A binder for this site on the DUF5659 domain-containing protein of Candidatus Woesebacteria must solve two chemical problems together: covering greasy helical side chains and satisfying the polar backbone of an exposed strand. The starting 79-residue minibinder approaches them with its second helix and second strand. All structures and binding effects here are computed rather than measured.

Target: MEKQTELFKTSDIKSSAYLLTEGISIVKIIKSDPQKVHFCFPNTPEVKNLLQRYWTNRASANPRLLFDNFDYLKGLIHRDYEI

Starting binder: MISKEELKERLKAKLSSSSSKGAADLFFNTADAIKDLDEEQAEIGAELLSEILNEANPDYGYAVKYEDGRLTFERWPRQ

Co-folded model of the target and the binder:
């Protein structure tokens, strides 16, 4: 069996924008509530390392791209349909 | 083009709203503060952010740097 693909599920928009900015793709988006969205990312060592750095205040990213991704994800939360 | 002093005051204002947010968001707030500055002003802005954070928060050390389109942020507890 190939390594089971585990998903990291989060509703945190800022850390999700950080992952997108560092080149991690969203695997899927879950809307259990019209105003609440969960983002799923691969649960790989790379993603774990990026999140560790983000949450322990040792992060690095392009600031404009970070905010472009942040605005994009905020837009997904306020829509009535998935894009 | 704005002066270094005026830039520092603008950066202080942007960071003041972050004190009500979780500490984990500080990287994001520093990125927000400089995201619209040109490259030269962003390098100066990162140095100013380091000054602001180190002056305001004696329990932590901060390193904020902008180089080649990339903001790097680090925080550590002081002993």
């Amino acid at each position: 069996m190939e390594k089971q693909t585990e998903l990291f599920k989060t509703s945190d928009i800022k850390s999700s924008a950080y992952l997108l900015t560092e080149g991690i793709s969203i695997v899927k988006i879950i809307k259990s509530d019209p105003q609440k969205v969960h983002f799923c990312f691969p649960n790989t060592p790379e993603v774990k390392n990026l999140l560790q750095r983000y949450w322990t205040n040792r992060a690095s990213a392009n600031p404009r791209l970070l905010f472009d991704n942040f605005d994009y994800l905020k837009g997904l939360i306020h829509r009535d349909y998935e894009i | 083009m704005i002066s270094k002093e005026e830039l520092k005051e603008r950066l202080k204002a942007k960071l003041s709203s972050s004190s009500s947010k979780g500490a984990a968001d500080l990287f994001f707030n520093t990125a927000d503060a400089i995201k619209d500055l040109d490259e030269e002003q962003a390098e100066i802005g990162a140095e100013l952010l380091s000054e602001i954070l180190n002056e305001a928060n004696p329990d932590y050390g901060y390193a904020v740097k902008y180089e080649d389109g990339r903001l790097t942020f680090e925080r550590w507890p002081r002993q």

## Variant 1

In F27E+F73L+E74Q, the binder's helical Phe27 starts against target Tyr18, Tyr54, Leu66 and Ala59 to Ala61. On the binder's strand, Phe73 meets target Asn57 and Ala59, and Glu74 touches target Arg58. The variant's predicted grip loosens greatly, and no reliable pose emerges. Burying a carboxylate among nonpolar groups is a plausible cause, though the swaps cannot be separated.

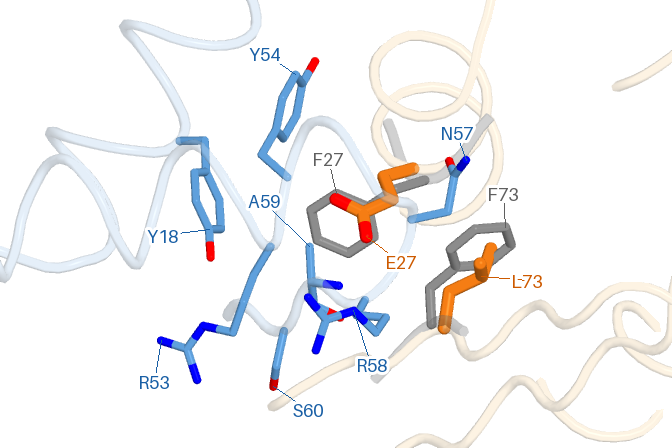
F27E and F73L overlaid on the working pose near target Tyr18, Tyr54 and Ala59, with old side chains gray, new ones orange and target residues blue. Dashes in these pictures mark polar contacts in a single prediction; some don't hold up in repeat predictions, and the text doesn't count them.

## Variant 2

D32N+K35E alters binder Asp32 and the loop residue Lys35. Both touch target Phe67, and Lys35 also packs against target Pro63 and hydrogen-bonds through backbone to Arg64. The computed reading is probably no real difference in affinity. Both replacements keep these contacts, suggesting that charge matters little here, although binder Phe28 loses target Phe67.

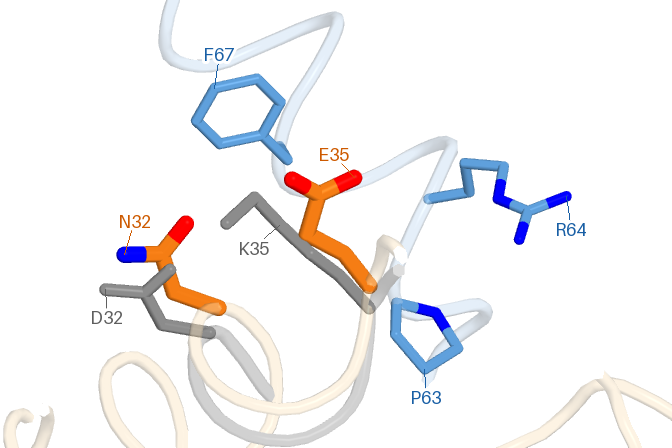
K35E and D32N beside target Pro63, Arg64 and Phe67.

## Variant 3

D32N+E43R+V64I combines the swap beside target Phe67 with changes to binder Glu43 and Val64, neither in steady contact. Put simply, the binder is predicted to stick about as before. Its Asn32 retains the contact, and the other two remain off the interface. The starting sequence is still the working design.

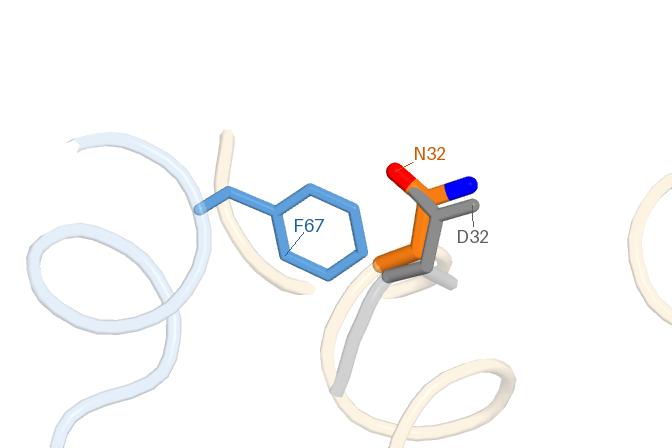
D32N beside target Phe67.

## Variant 4

K35L+L71H+F73N changes binder Lys35, Leu71 and Phe73, all touching the target stretch from Asn57 to Arg64. Leu71 makes backbone hydrogen bonds to target Ser60 and Ala61. The binder ends up binding far worse in the model. Its Leu35 loses the bond to target Arg64, His71 loses that to Ser60, and Asn73 only grazes the target. Polar replacements may undermine the packing that positions the strand.

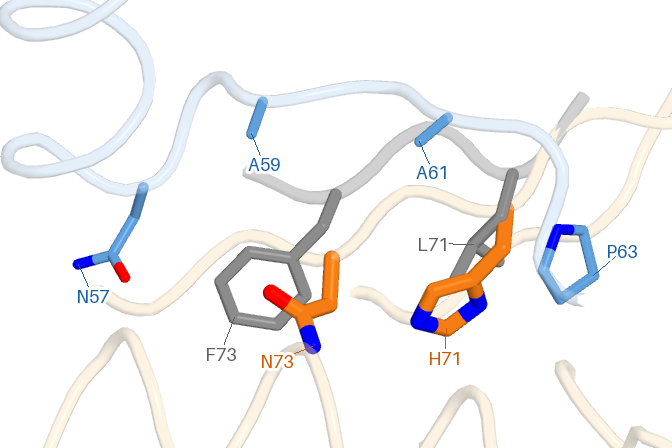
L71H and F73N near target Asn57, Ala59, Ala61 and Pro63.

## Variant 5

F28K+Y66F replaces binder Phe28, nestled among target Lys14, Leu66, Phe67 and Phe70, and binder Tyr66, which touches target Pro63. The modelled grip loosens sharply, leaving no dependable pose. The likelier culprit is the new lysine, which would put positive charge in a greasy pocket beside target Lys14.

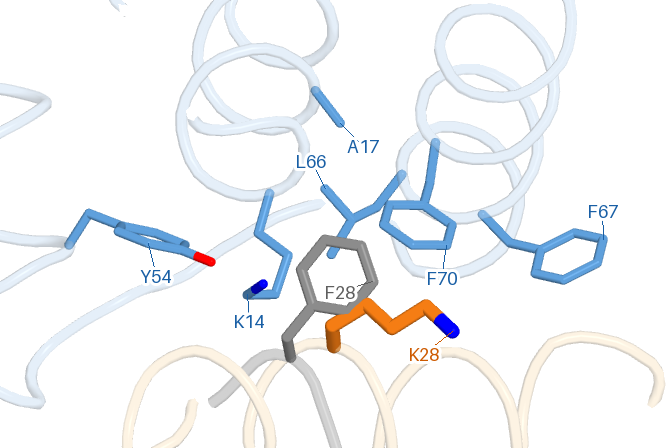
F28K among target Lys14, Leu66, Phe67 and Phe70.

## Variant 6

K8R+F28W+T72D changes the same binder Phe28, the noncontacting Lys8, and Thr72, which packs against and hydrogen-bonds to target Ser60. The prediction is a probable gain in affinity, and this becomes the working design.

Binder Trp28 keeps the old contacts, reaches target Ala17 and Tyr54, and hydrogen-bonds to the latter. Binder Asp72 keeps only the hydrogen bond to Ser60, while Asp25 loses its salt bridge to target Lys14. A larger ring with an NH donor plausibly suits the pocket, though no variant isolates it.

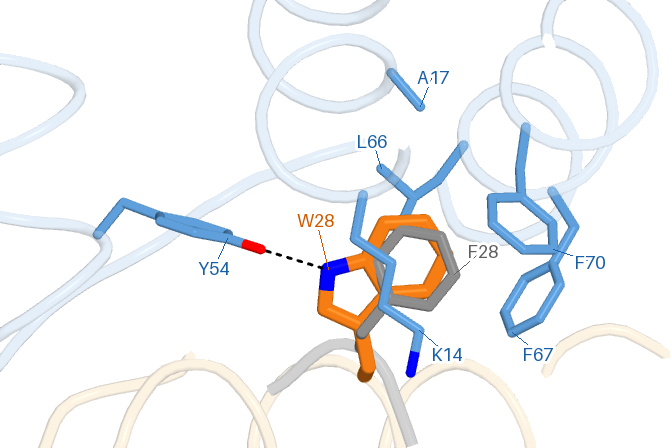
F28W among target Lys14, Ala17, Tyr54, Leu66, Phe67 and Phe70.

## Variant 7

D32N+G61H revisits binder Asp32, against target Phe67, and changes Gly61, a first-strand residue with no steady contact. The swaps are predicted to make the binder stick more tightly, and both are carried forward. Binder Asn32 still touches Phe67 and His61 gains no lasting partner, so contacts do not explain the result. Earlier variants containing D32N were neutral, which cautions against crediting it alone.

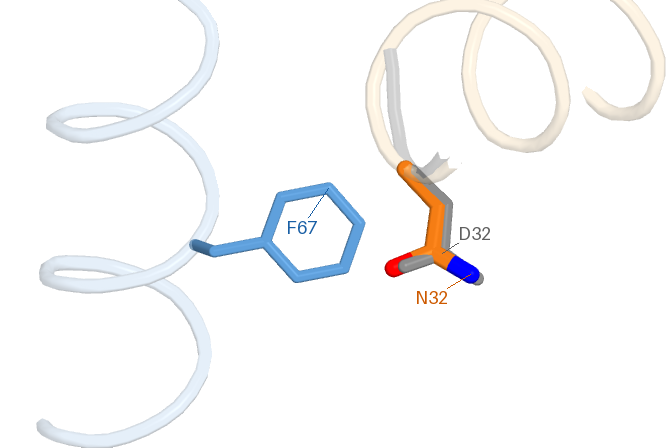
D32N against target Phe67.

## Variant 8

A23W+R75Q alters binder Ala23, touching target Thr56, and Arg75, which packs against and pairs backbones with target Asn57. The binder ends up with much weaker predicted binding. Its Trp23 spreads across target Tyr54 to Arg58, and Gln75 keeps only the backbone bond. Binder Asp25 regains its salt bridge, but Phe27 loses target Tyr54 and Ser60, and Asp72 loses its hydrogen bond. The added bulk may pry neighbouring contacts apart.

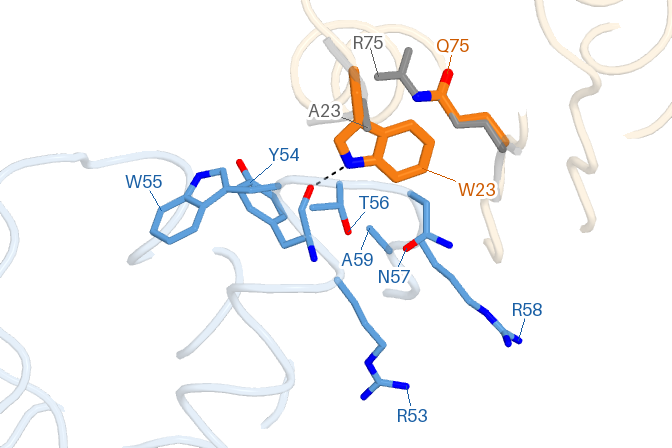
A23W and R75Q along target Arg53 to Ala59.

## Variant 9

F27L+L71H+R75K changes binder Phe27, between the target's helices and strand, with Leu71 and Arg75, both bonded to target backbone. The computed grip loosens greatly. Binder Leu27 reaches only target Tyr54 and Ala59, His71 again loses the Ser60 bond, and Lys75 preserves its contacts. Leucine probably underfills the ring's space, though histidine may share the blame.

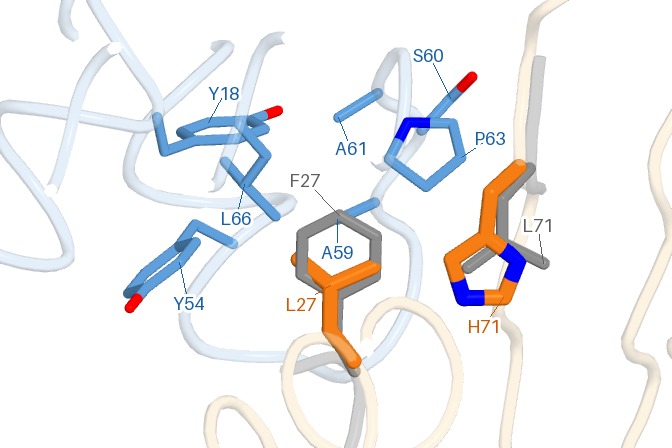
F27L and L71H near target Tyr18, Tyr54, Ser60 and Pro63.

## Variant 10

A23L+F27P+D72E replaces binder Ala23 beside target Thr56, Phe27 against target Tyr18 and Tyr54, and Asp72, bonded to target Ser60. The predicted reading is a large loss in affinity, without a trustworthy pose. Proline removes both the aromatic ring and a backbone NH, and probably distorts the helix.

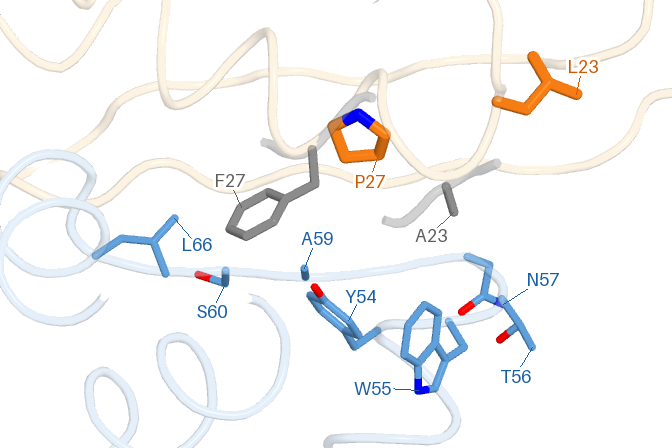
F27P and A23L overlaid on the working pose near target Tyr54, Thr56 and Leu66.

## Variant 11

L37A+E74Y changes binder Leu37, a loop residue bonded through backbone to target Arg64, and Glu74, against target Arg58. Put simply, the binder is expected to stick far less tightly, and the model finds no convincing pose. Alanine might destabilize the loop, or tyrosine might forfeit an attraction to Arg58; the cause remains unresolved.

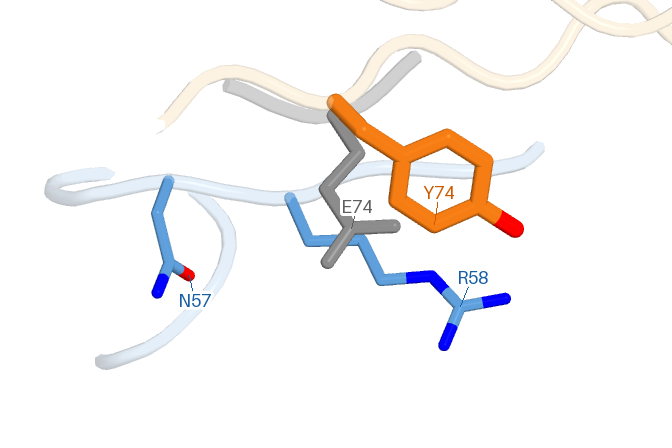
E74Y overlaid on the working pose beside target Asn57 and Arg58.

## Variant 12

R70M+F73W+E74H rewrites the binder's second strand. Its Arg70 forms a salt bridge with target Glu22 and hydrogen-bonds to Ser60, while Phe73 and Glu74 meet target Ala59 and Arg58. The binder ends up binding far worse in the prediction, with its placement uncertain. Methionine cannot reproduce arginine's polar bonds, which may explain part of the loss.

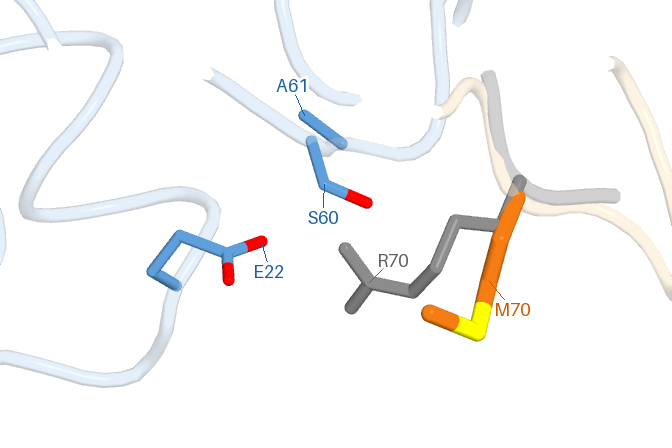
R70M overlaid on the working pose near target Glu22, Ser60 and Ala61.

## Variant 13

A24R+F27V changes binder Ala24, against target Tyr54 and Trp55, and Phe27, which shares Tyr54. The predicted grip loosens severely, and no credible pose results. Arginine may crowd a snug position, while valine probably leaves a cavity.

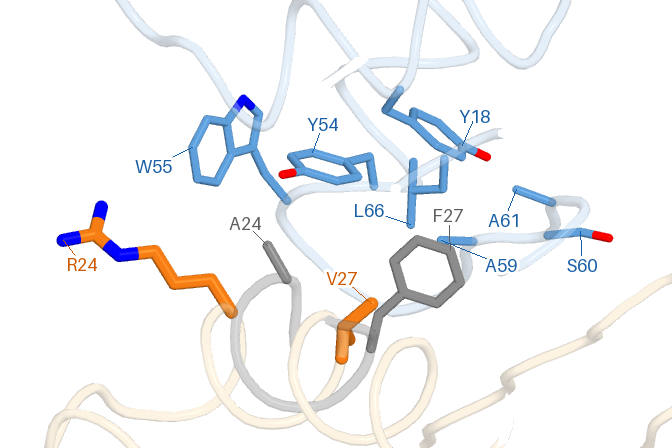
F27V and A24R overlaid on the working pose near target Tyr18, Tyr54 and Trp55.

## Variant 14

F27A+F73W shrinks binder Phe27, which spans target Tyr18 to Leu66, and enlarges Phe73, backbone-paired with target Ala59. The model points to a large loss in affinity. Binder Ala27 makes no steady contact, while Trp73 takes over part of the vacated surface, including target Tyr18 and Ser60. It does not reach target Tyr54 or Leu66, so a ring supplied from the strand seems an incomplete substitute.

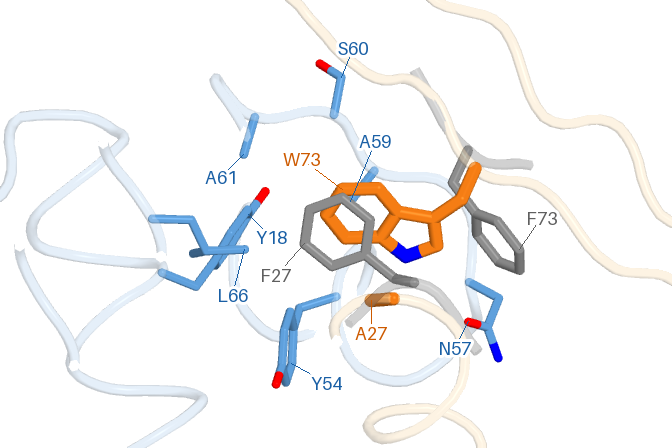
F73W and F27A near target Tyr18, Tyr54, Ala59 and Ser60.

## Variant 15

F27I+N32Q+E74H alters binder Phe27 in its cleft, Asn32 against target Phe67, and Glu74 against target Arg58. These swaps make the modelled binder stick less tightly, though the drop is milder than the earlier ones. Binder Gln32 and His74 keep their partners, but Ile27 touches only target Tyr54 and Ala59, and Asp72 loses its Ser60 bond. Again, an aliphatic side chain appears to cover too little.

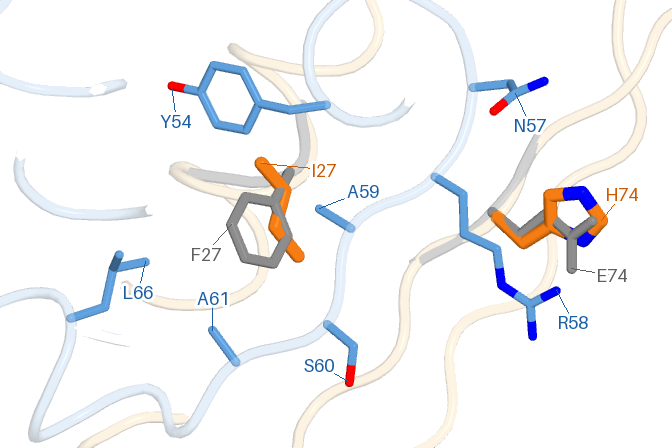
F27I and E74H near target Tyr54, Arg58 and Ala59.

## Variant 16

A31S+E74P+R75N changes binder Ala31, which brushes target Pro63, Leu66 and Phe67, and Glu74 and Arg75, which meet target Arg58 and Asn57. The binder ends up with far weaker computed binding. The pose shifts, and although binder Ser31 packs against Pro63, both strand positions disengage. Proline probably disrupts the geometry needed for strand pairing.

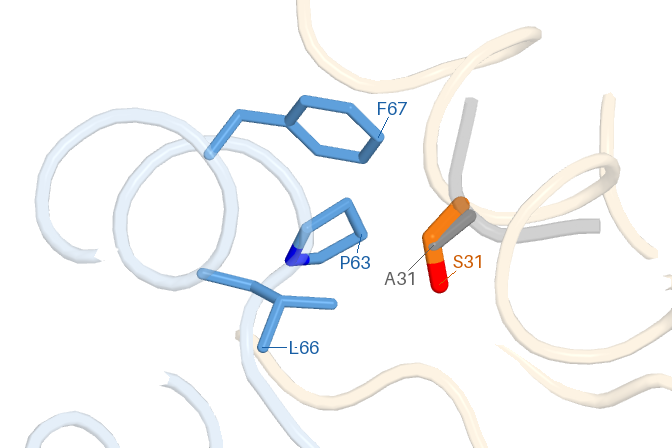
A31S near target Pro63, Leu66 and Phe67.

## What the target favors

The best design is variant 7, carrying K8R+F28W+D32N+G61H+T72D. It is predicted to bind far better than the starting design, with a confidently modelled interface.

Final binder: MISKEELRERLKAKLSSSSSKGAADLFWNTANAIKDLDEEQAEIGAELLSEILNEANPDYHYAVKYEDGRLDFERWPRQ

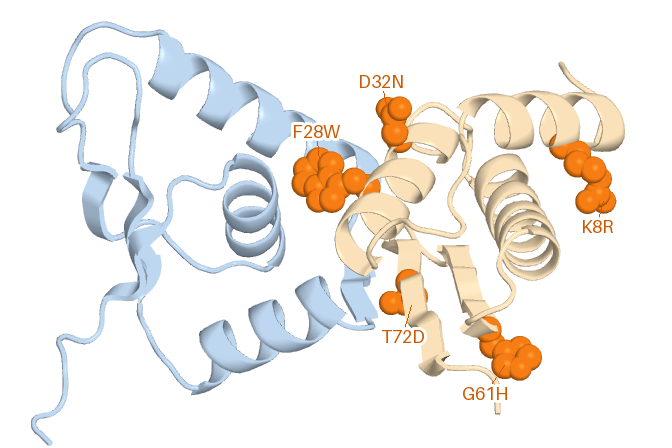
The final complex, with the target pale blue, the binder pale orange and side chains that differ from the start as orange spheres.

The predictions favor two aromatic anchors on the binder's second helix: phenylalanine at 27, between target Tyr18, Tyr54 and Leu66, and tryptophan at 28, filling the pocket by target Phe70 and bonding to Tyr54. Alanines at binder positions 23 and 24 appear to leave these rings room to seat.

The binder's second strand should stay paired with target Asn57 to Ala61. The favored design keeps its Arg70 for target Glu22, nonpolar Leu71 and Phe73, Asp72 as a hydrogen-bond partner for target Ser60, and Glu74 and Arg75 at the strand's end. Binder positions 32 and 35 seem tolerant of changes in charge.

Because every variant combines swaps, these preferences remain inferences. The predictions argue against charged or smaller residues at either anchor, bulk at binder positions 23 and 24, polar replacements at 71 and 73, and proline in the contacting helix or strand.